Side-chain substitutions in a minibinder for a histidine-containing phosphotransfer protein

The surface covered by the binder was a largely helical face of a histidine-containing phosphotransfer protein from Apioideae, where hydrophobic side chains lay among polar and charged ones. All structures and binding effects described here were computed, and none was measured.

The target sequence was: MEAMNQLQQQYVDYLSSLYREGLLEKQFLNIQKLQDENHPQFVREVLTLYFDDSERLLHTLDTALNQTDVDYAQVHHSALDIYESSLSFGTQRVQNVCVTFRSCYYAKDLDGCLRCLQQLKDEYYLVKGKLQTLLTLEQQIVAAGGSMPIVE

The 64-residue starting binder was: DEEEEEIIKQARAILKVIKRYMKYYGNGEFFESFYKLDKMLDKGDSEAVEEFFKILKEIFSIIQ

The binder's first helix ran from the target's Gln27 and Leu34, past Phe89, to Asp53 and Arg56. Its third helix lay against the target's His39, Phe42, Glu45 and Leu49. Each trial made one substitution in the binder and was compared with the parent sequence, the best design up to that point.

The first trial, Tyr24→Trp, left computed binding about the same. Both rings packed against the target's Arg56 from the first helix, and the larger indole found no additional partner. The parent sequence was kept.

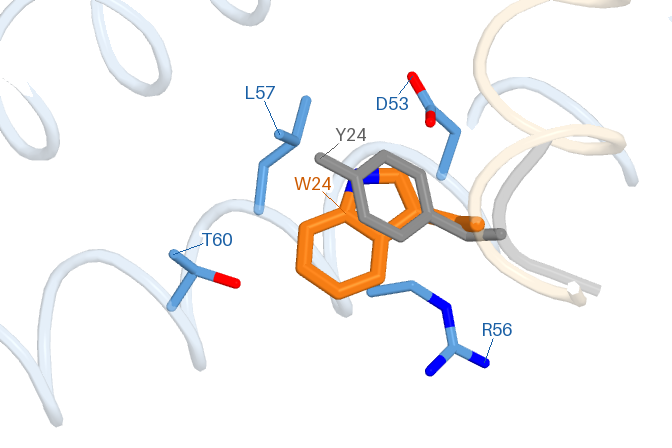
Tyr24→Trp near the target's Arg56, with the old side chain in gray, the new one in orange and target residues in blue. Only one of the repeated predictions is pictured each time, with dashes for its possible hydrogen bonds; the text goes by what most predictions agree on, which may be fewer bonds.

With Glu50→Tyr, computed binding again held steady. This third-helix glutamate had only grazed the target's His39, and tyrosine made no lasting contact, suggesting a position peripheral to the interface.

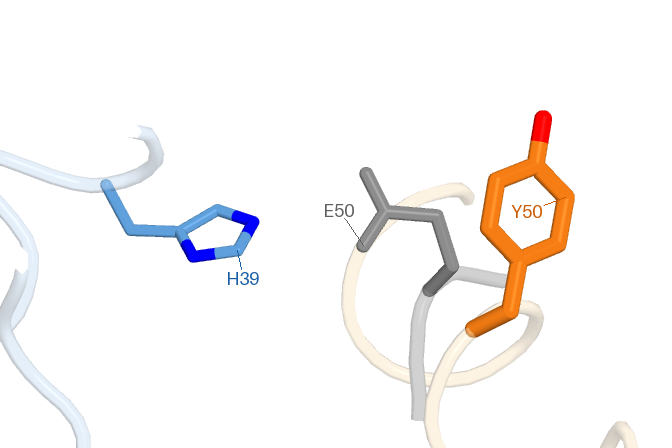
Glu50→Tyr and the target's His39.

Val17→Asn sent computed binding down. Valine, in the first helix, had packed against the target's Asp53, Ser85 and Phe89. Asparagine stayed against the latter two and formed hydrogen bonds with Ser85 and Ser88, but left Asp53. The new bonds probably did not repay the cost of stripping water from an amide at a site suited to a nonpolar group.

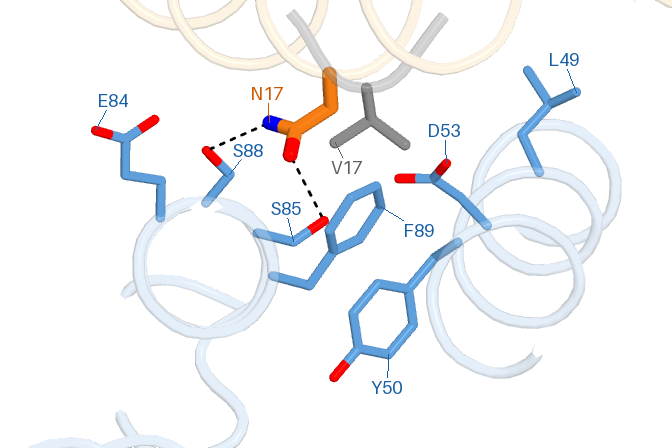
Val17→Asn among the target's Asp53, Ser85, Ser88 and Phe89.

Computed binding went down with Gln10→Phe. The first-helix glutamine had hydrogen-bonded to the target's Gln27 and rested against Asn30 and Leu34. Phenylalanine gave up that bond and packed against Ile31, Leu34, Phe42 and Ser88. Meanwhile the binder's Ile14 exchanged its contacts with the target's Ile31, Phe42 and Val46 for one with Phe89, so the ring seemed partly to take over its neighbour's packing at the expense of a polar interaction.

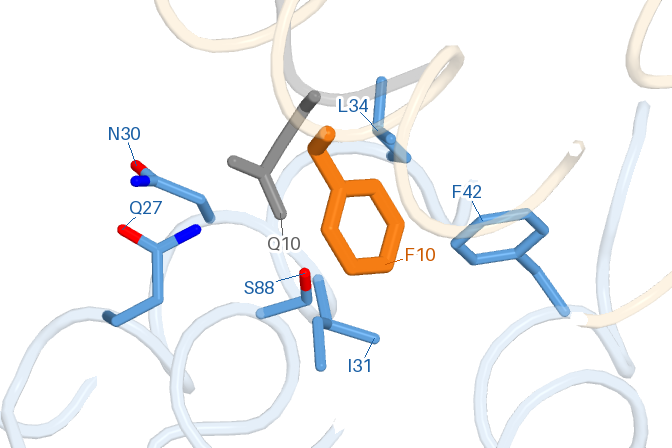
Gln10→Phe beside the target's Gln27, Ile31, Leu34 and Phe42.

When Ile14→Leu was tried, computed binding went up. Isoleucine had reached from the first helix to the target's Ile31, Phe42 and Val46. With leucine the binder shifted, so that this residue packed against the target's Phe89 and its backbone hydrogen-bonded to Ser88. The binder's Gln10 now bonded to the backbone of the target's Gln27, and Lys9 met the target's Leu87. Moving the side-chain branch one carbon outward may have let the helix settle into a better position. This design became the parent sequence.

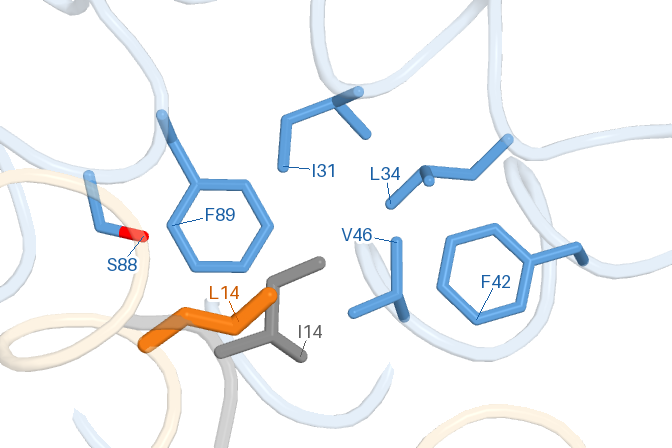
Ile14→Leu among the target's Ile31, Phe42, Val46, Ser88 and Phe89.

Leu15→Ile, at the next position, brought computed binding down sharply. Neither residue touched the target consistently, yet the binder's Val17 lost the target's Leu49, and Lys57 lost its hold on the target's Leu34. Direct contacts did not explain this, although branching close to the backbone might have disturbed the binder's own packing.

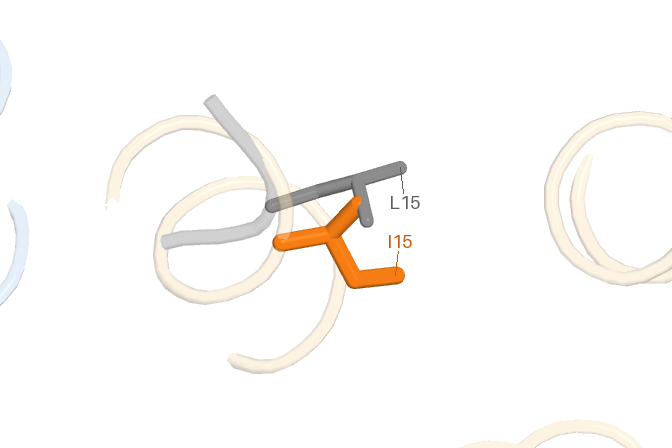
Leu15→Ile, with no target residue near enough to be drawn.

After Phe60→Val, computed binding went up. Phenylalanine, late in the third helix, had covered the target's Phe42, Glu45, Val46 and Leu49, and valine retained all but Val46. The binder's Glu58 gained a hydrogen bond to the target's His39, and Ile63 reached the target's Leu49, although some first-helix contacts lapsed, including the backbone bond from Leu14 to the target's Ser88. The smaller side chain plausibly let the third helix sit more comfortably. Val60 joined Leu14 in the parent sequence.

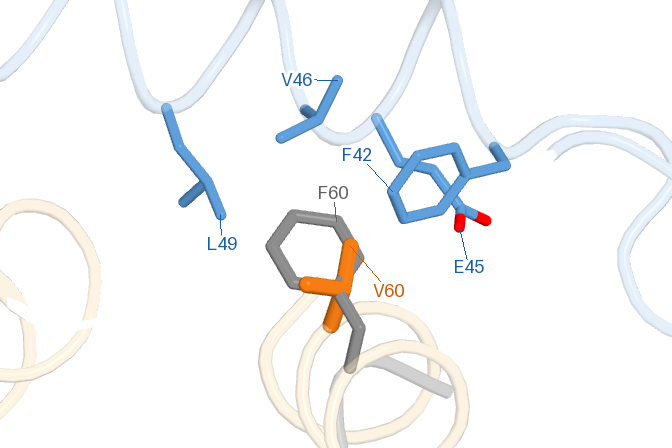
Phe60→Val against the target's Phe42, Glu45, Val46 and Leu49.

Lys54→Glu made little difference to computed binding. The third-helix lysine had no stable partner on the target, while glutamate came near the like-charged Asp36 in a target loop. Any repulsion was apparently mild, perhaps because water screened it.

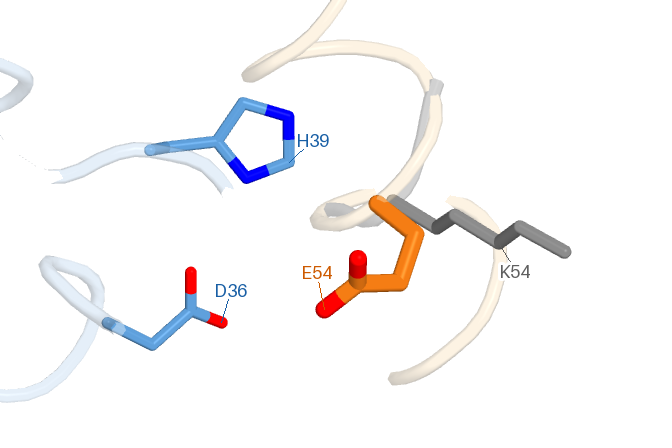
Lys54→Glu near the target's Asp36 and His39.

With Lys57→Glu, computed binding went far down. Lysine had formed a salt bridge with the target's Asp36, hydrogen-bonded to the backbone of Leu34, and packed against Leu34, His39 and Phe42. Glutamate merely brushed the target's Asn38, His39 and Glu45. The binder shifted, and its Gln10 lost hydrogen bonds to the target's Asn30 and Gln27 backbone, though it gained one to the Gln27 side chain. A shorter, negative residue could replace neither lysine's charge nor its hydrogen-bond donor, which likely explained the loss.

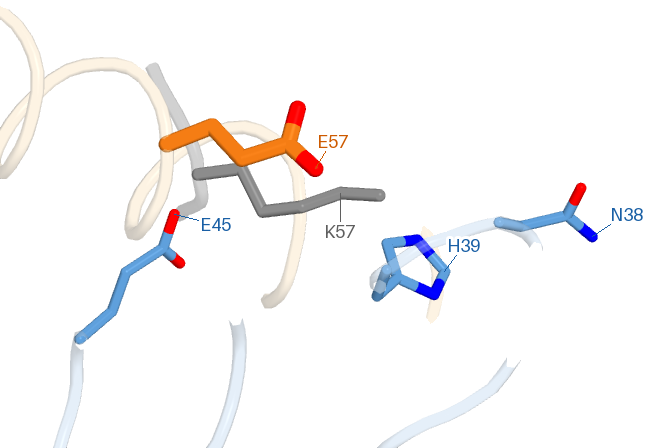
Lys57→Glu near the target's Asn38, His39 and Glu45, with the old binder laid onto the new pose.

Ala13→Arg drove computed binding steeply down. Alanine, in the first helix, had sat against the target's Glu84. Arginine formed no salt bridge with that acid, instead hydrogen-bonding to the target's Gln27 and the backbone of Leu87. The binder moved, and Gln10 again lost its bonds to the target's Asn30 and Gln27 backbone. The long side chain was probably too bulky for the parent's arrangement.

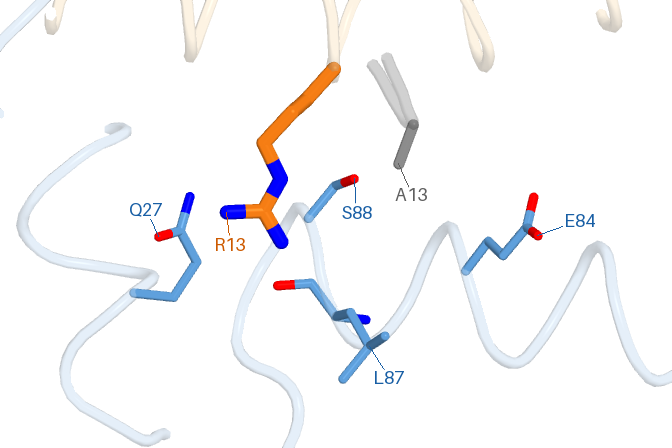
Ala13→Arg among the target's Gln27, Glu84, Leu87 and Ser88.

Gln10→Leu took computed binding a long way down. In this parent sequence, glutamine hydrogen-bonded to the target's Asn30 and the backbones of Gln27 and Ser88, while its own backbone also bonded to Ser88. Leucine offered only packing, against Asn30, Ile31 and Leu34. Together with the earlier phenylalanine, this suggested that hydrophobic contact could not replace the amide's hydrogen bonds.

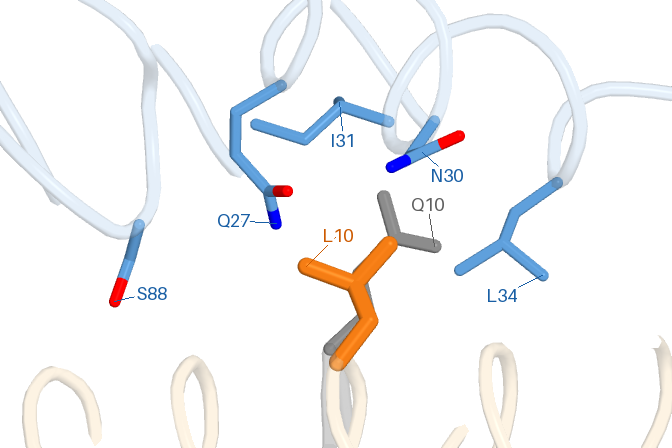
Gln10→Leu beside the target's Gln27, Asn30, Leu34 and Ser88, with the old binder laid onto the new pose.

For Ala48→Lys, computed binding went down. Neither residue at this third-helix position made steady contact with the target, and the only change elsewhere was added packing between the binder's Tyr21 and the target's Asp52. The contacts left the decline unexplained.

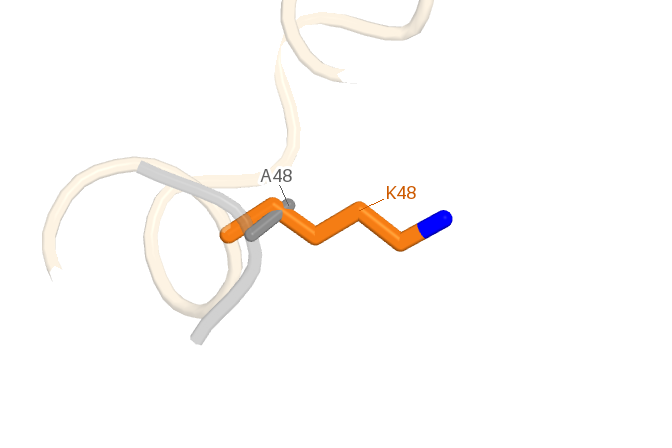
Ala48→Lys, with no target residue within drawing range.

Val17→Ile left computed binding essentially level. Valine now lay against the target's Leu49, Asp53 and Ser85, and isoleucine exchanged Ser85 for Phe89. In view of the asparagine result, nonpolar character seemed to matter more here than one extra carbon. Valine was retained.

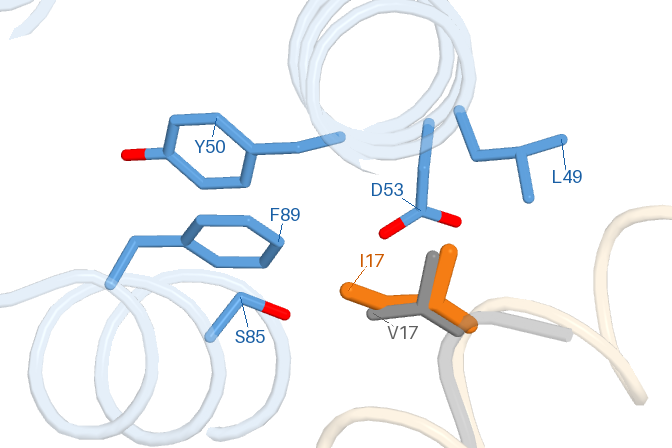
Val17→Ile among the target's Leu49, Asp53, Ser85 and Phe89.

Computed binding scarcely moved with Tyr24→Phe. The ring still packed against the target's Arg56, so the hydroxyl appeared dispensable. Tyrosine, tryptophan and phenylalanine each supplied a flat face on which an arginine could rest.

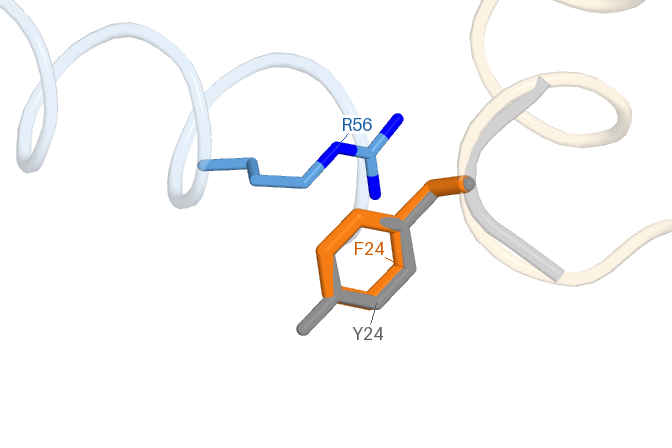
Tyr24→Phe beside the target's Arg56.

Under Leu14→Phe, computed binding went down heavily. Leucine had packed only against the target's Phe89, whereas phenylalanine also reached Ile31, Leu34 and Phe42. However, the binder shifted, and Gln10 lost its bonds to the target's Asn30 and Gln27 backbone. Both isoleucine and phenylalanine had reached toward the target's Ile31 and Phe42 and fared worse than leucine, suggesting that helix placement mattered more than broad packing at this position.

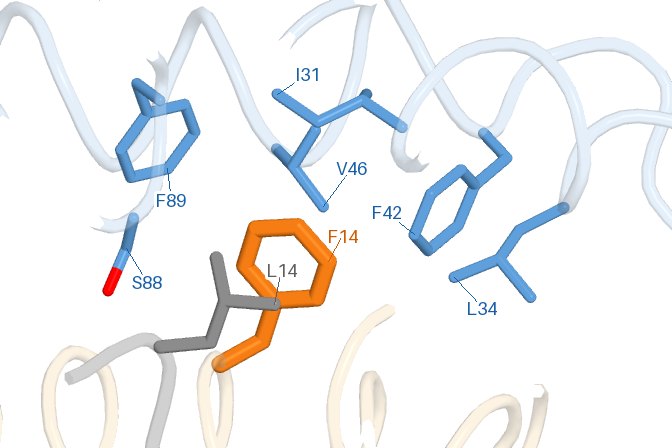
Leu14→Phe among the target's Ile31, Leu34, Phe42 and Phe89.

Phe53→Leu pushed computed binding down by a large margin. Both side chains packed against the target's Leu34 from the third helix, but in the other contacting helix Gln10 lost hydrogen bonds to the target's Gln27, Asn30 and Ser88. The ring may have braced the interface in a way that the smaller leucine could not.

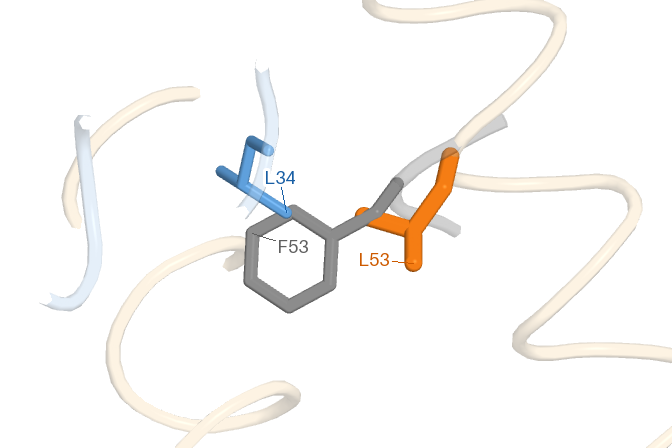
Phe53→Leu against the target's Leu34.

Glu58→Leu had no clear effect on computed binding. The third-helix glutamate had hydrogen-bonded to the target's His39, which leucine only skimmed. That bond therefore seemed to contribute little.

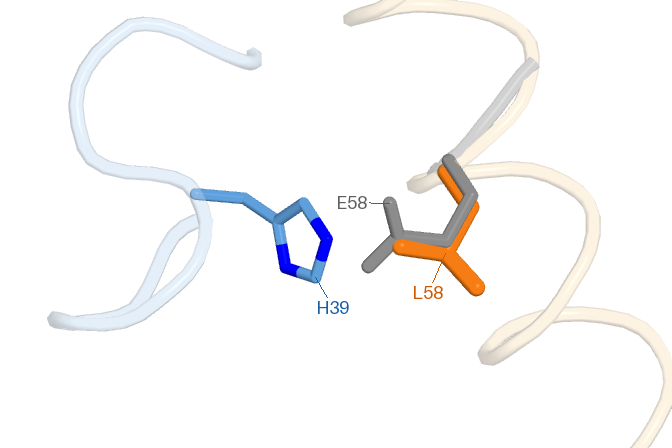
Glu58→Leu near the target's His39.

Glu58→Ala likewise left computed binding much as it was. Alanine also made only fleeting contact with the target's His39, so neither the hydrogen bond nor a long side chain appeared necessary. Glutamate stayed in the parent sequence.

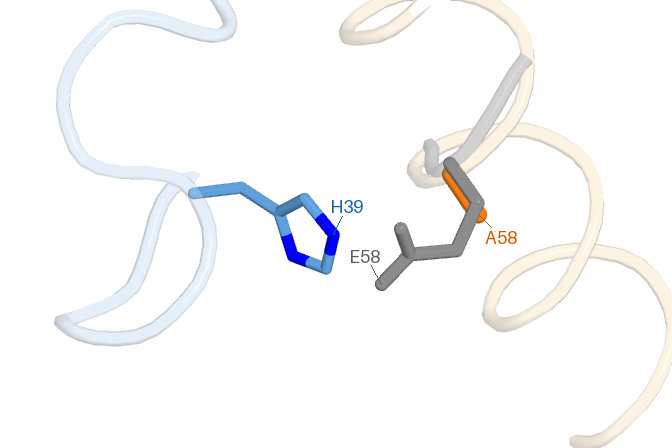
Glu58→Ala near the target's His39.

The best design carried Ile14→Leu and Phe60→Val. Its computed binding was far above that of the starting design, and its interface was predicted with confidence.

Its sequence was: DEEEEEIIKQARALLKVIKRYMKYYGNGEFFESFYKLDKMLDKGDSEAVEEFFKILKEIVSIIQ

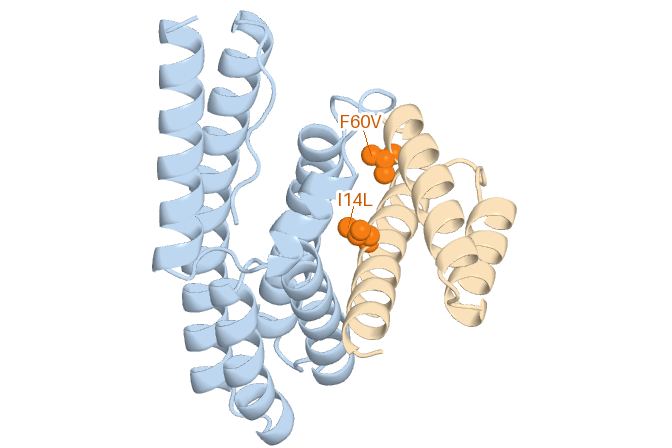
The whole final complex, with the target in pale blue, the binder in pale orange and the side chains that differ from the start as orange spheres.

Along the binder's first helix, the predictions favored glutamine at position 10, hydrogen-bonding to the target's Gln27, Asn30 and Ser88. They also favored a small residue at 13 against the target's Glu84, leucine at 14 against Phe89, valine or isoleucine at 17 near Leu49 and Asp53, and accepted each aromatic ring tried at 24 against Arg56. The binder's Glu6, Lys16 and Arg20 formed salt bridges with the target's Lys26, Glu84 and Asp53/Asp81, respectively, but were never substituted. Along the third helix, the predictions favored phenylalanine at 53 against the target's Leu34, lysine at 57 toward Asp36, and a compact valine at 60 against Phe42 and Leu49. Binder positions 50, 54 and 58 tolerated the changes tried.

The predictions argued against hydrophobic replacements for the binder's Gln10, bulky residues at 13 or 14, a polar amide at 17, a smaller side chain at 53 and an acid at 57. They also favored keeping the binder's Leu15 and Ala48, although neither steadily touched the target. Across this surface, they preferred modest hydrophobic side chains that left the polar anchors in place to larger ones that simply touched more of the target.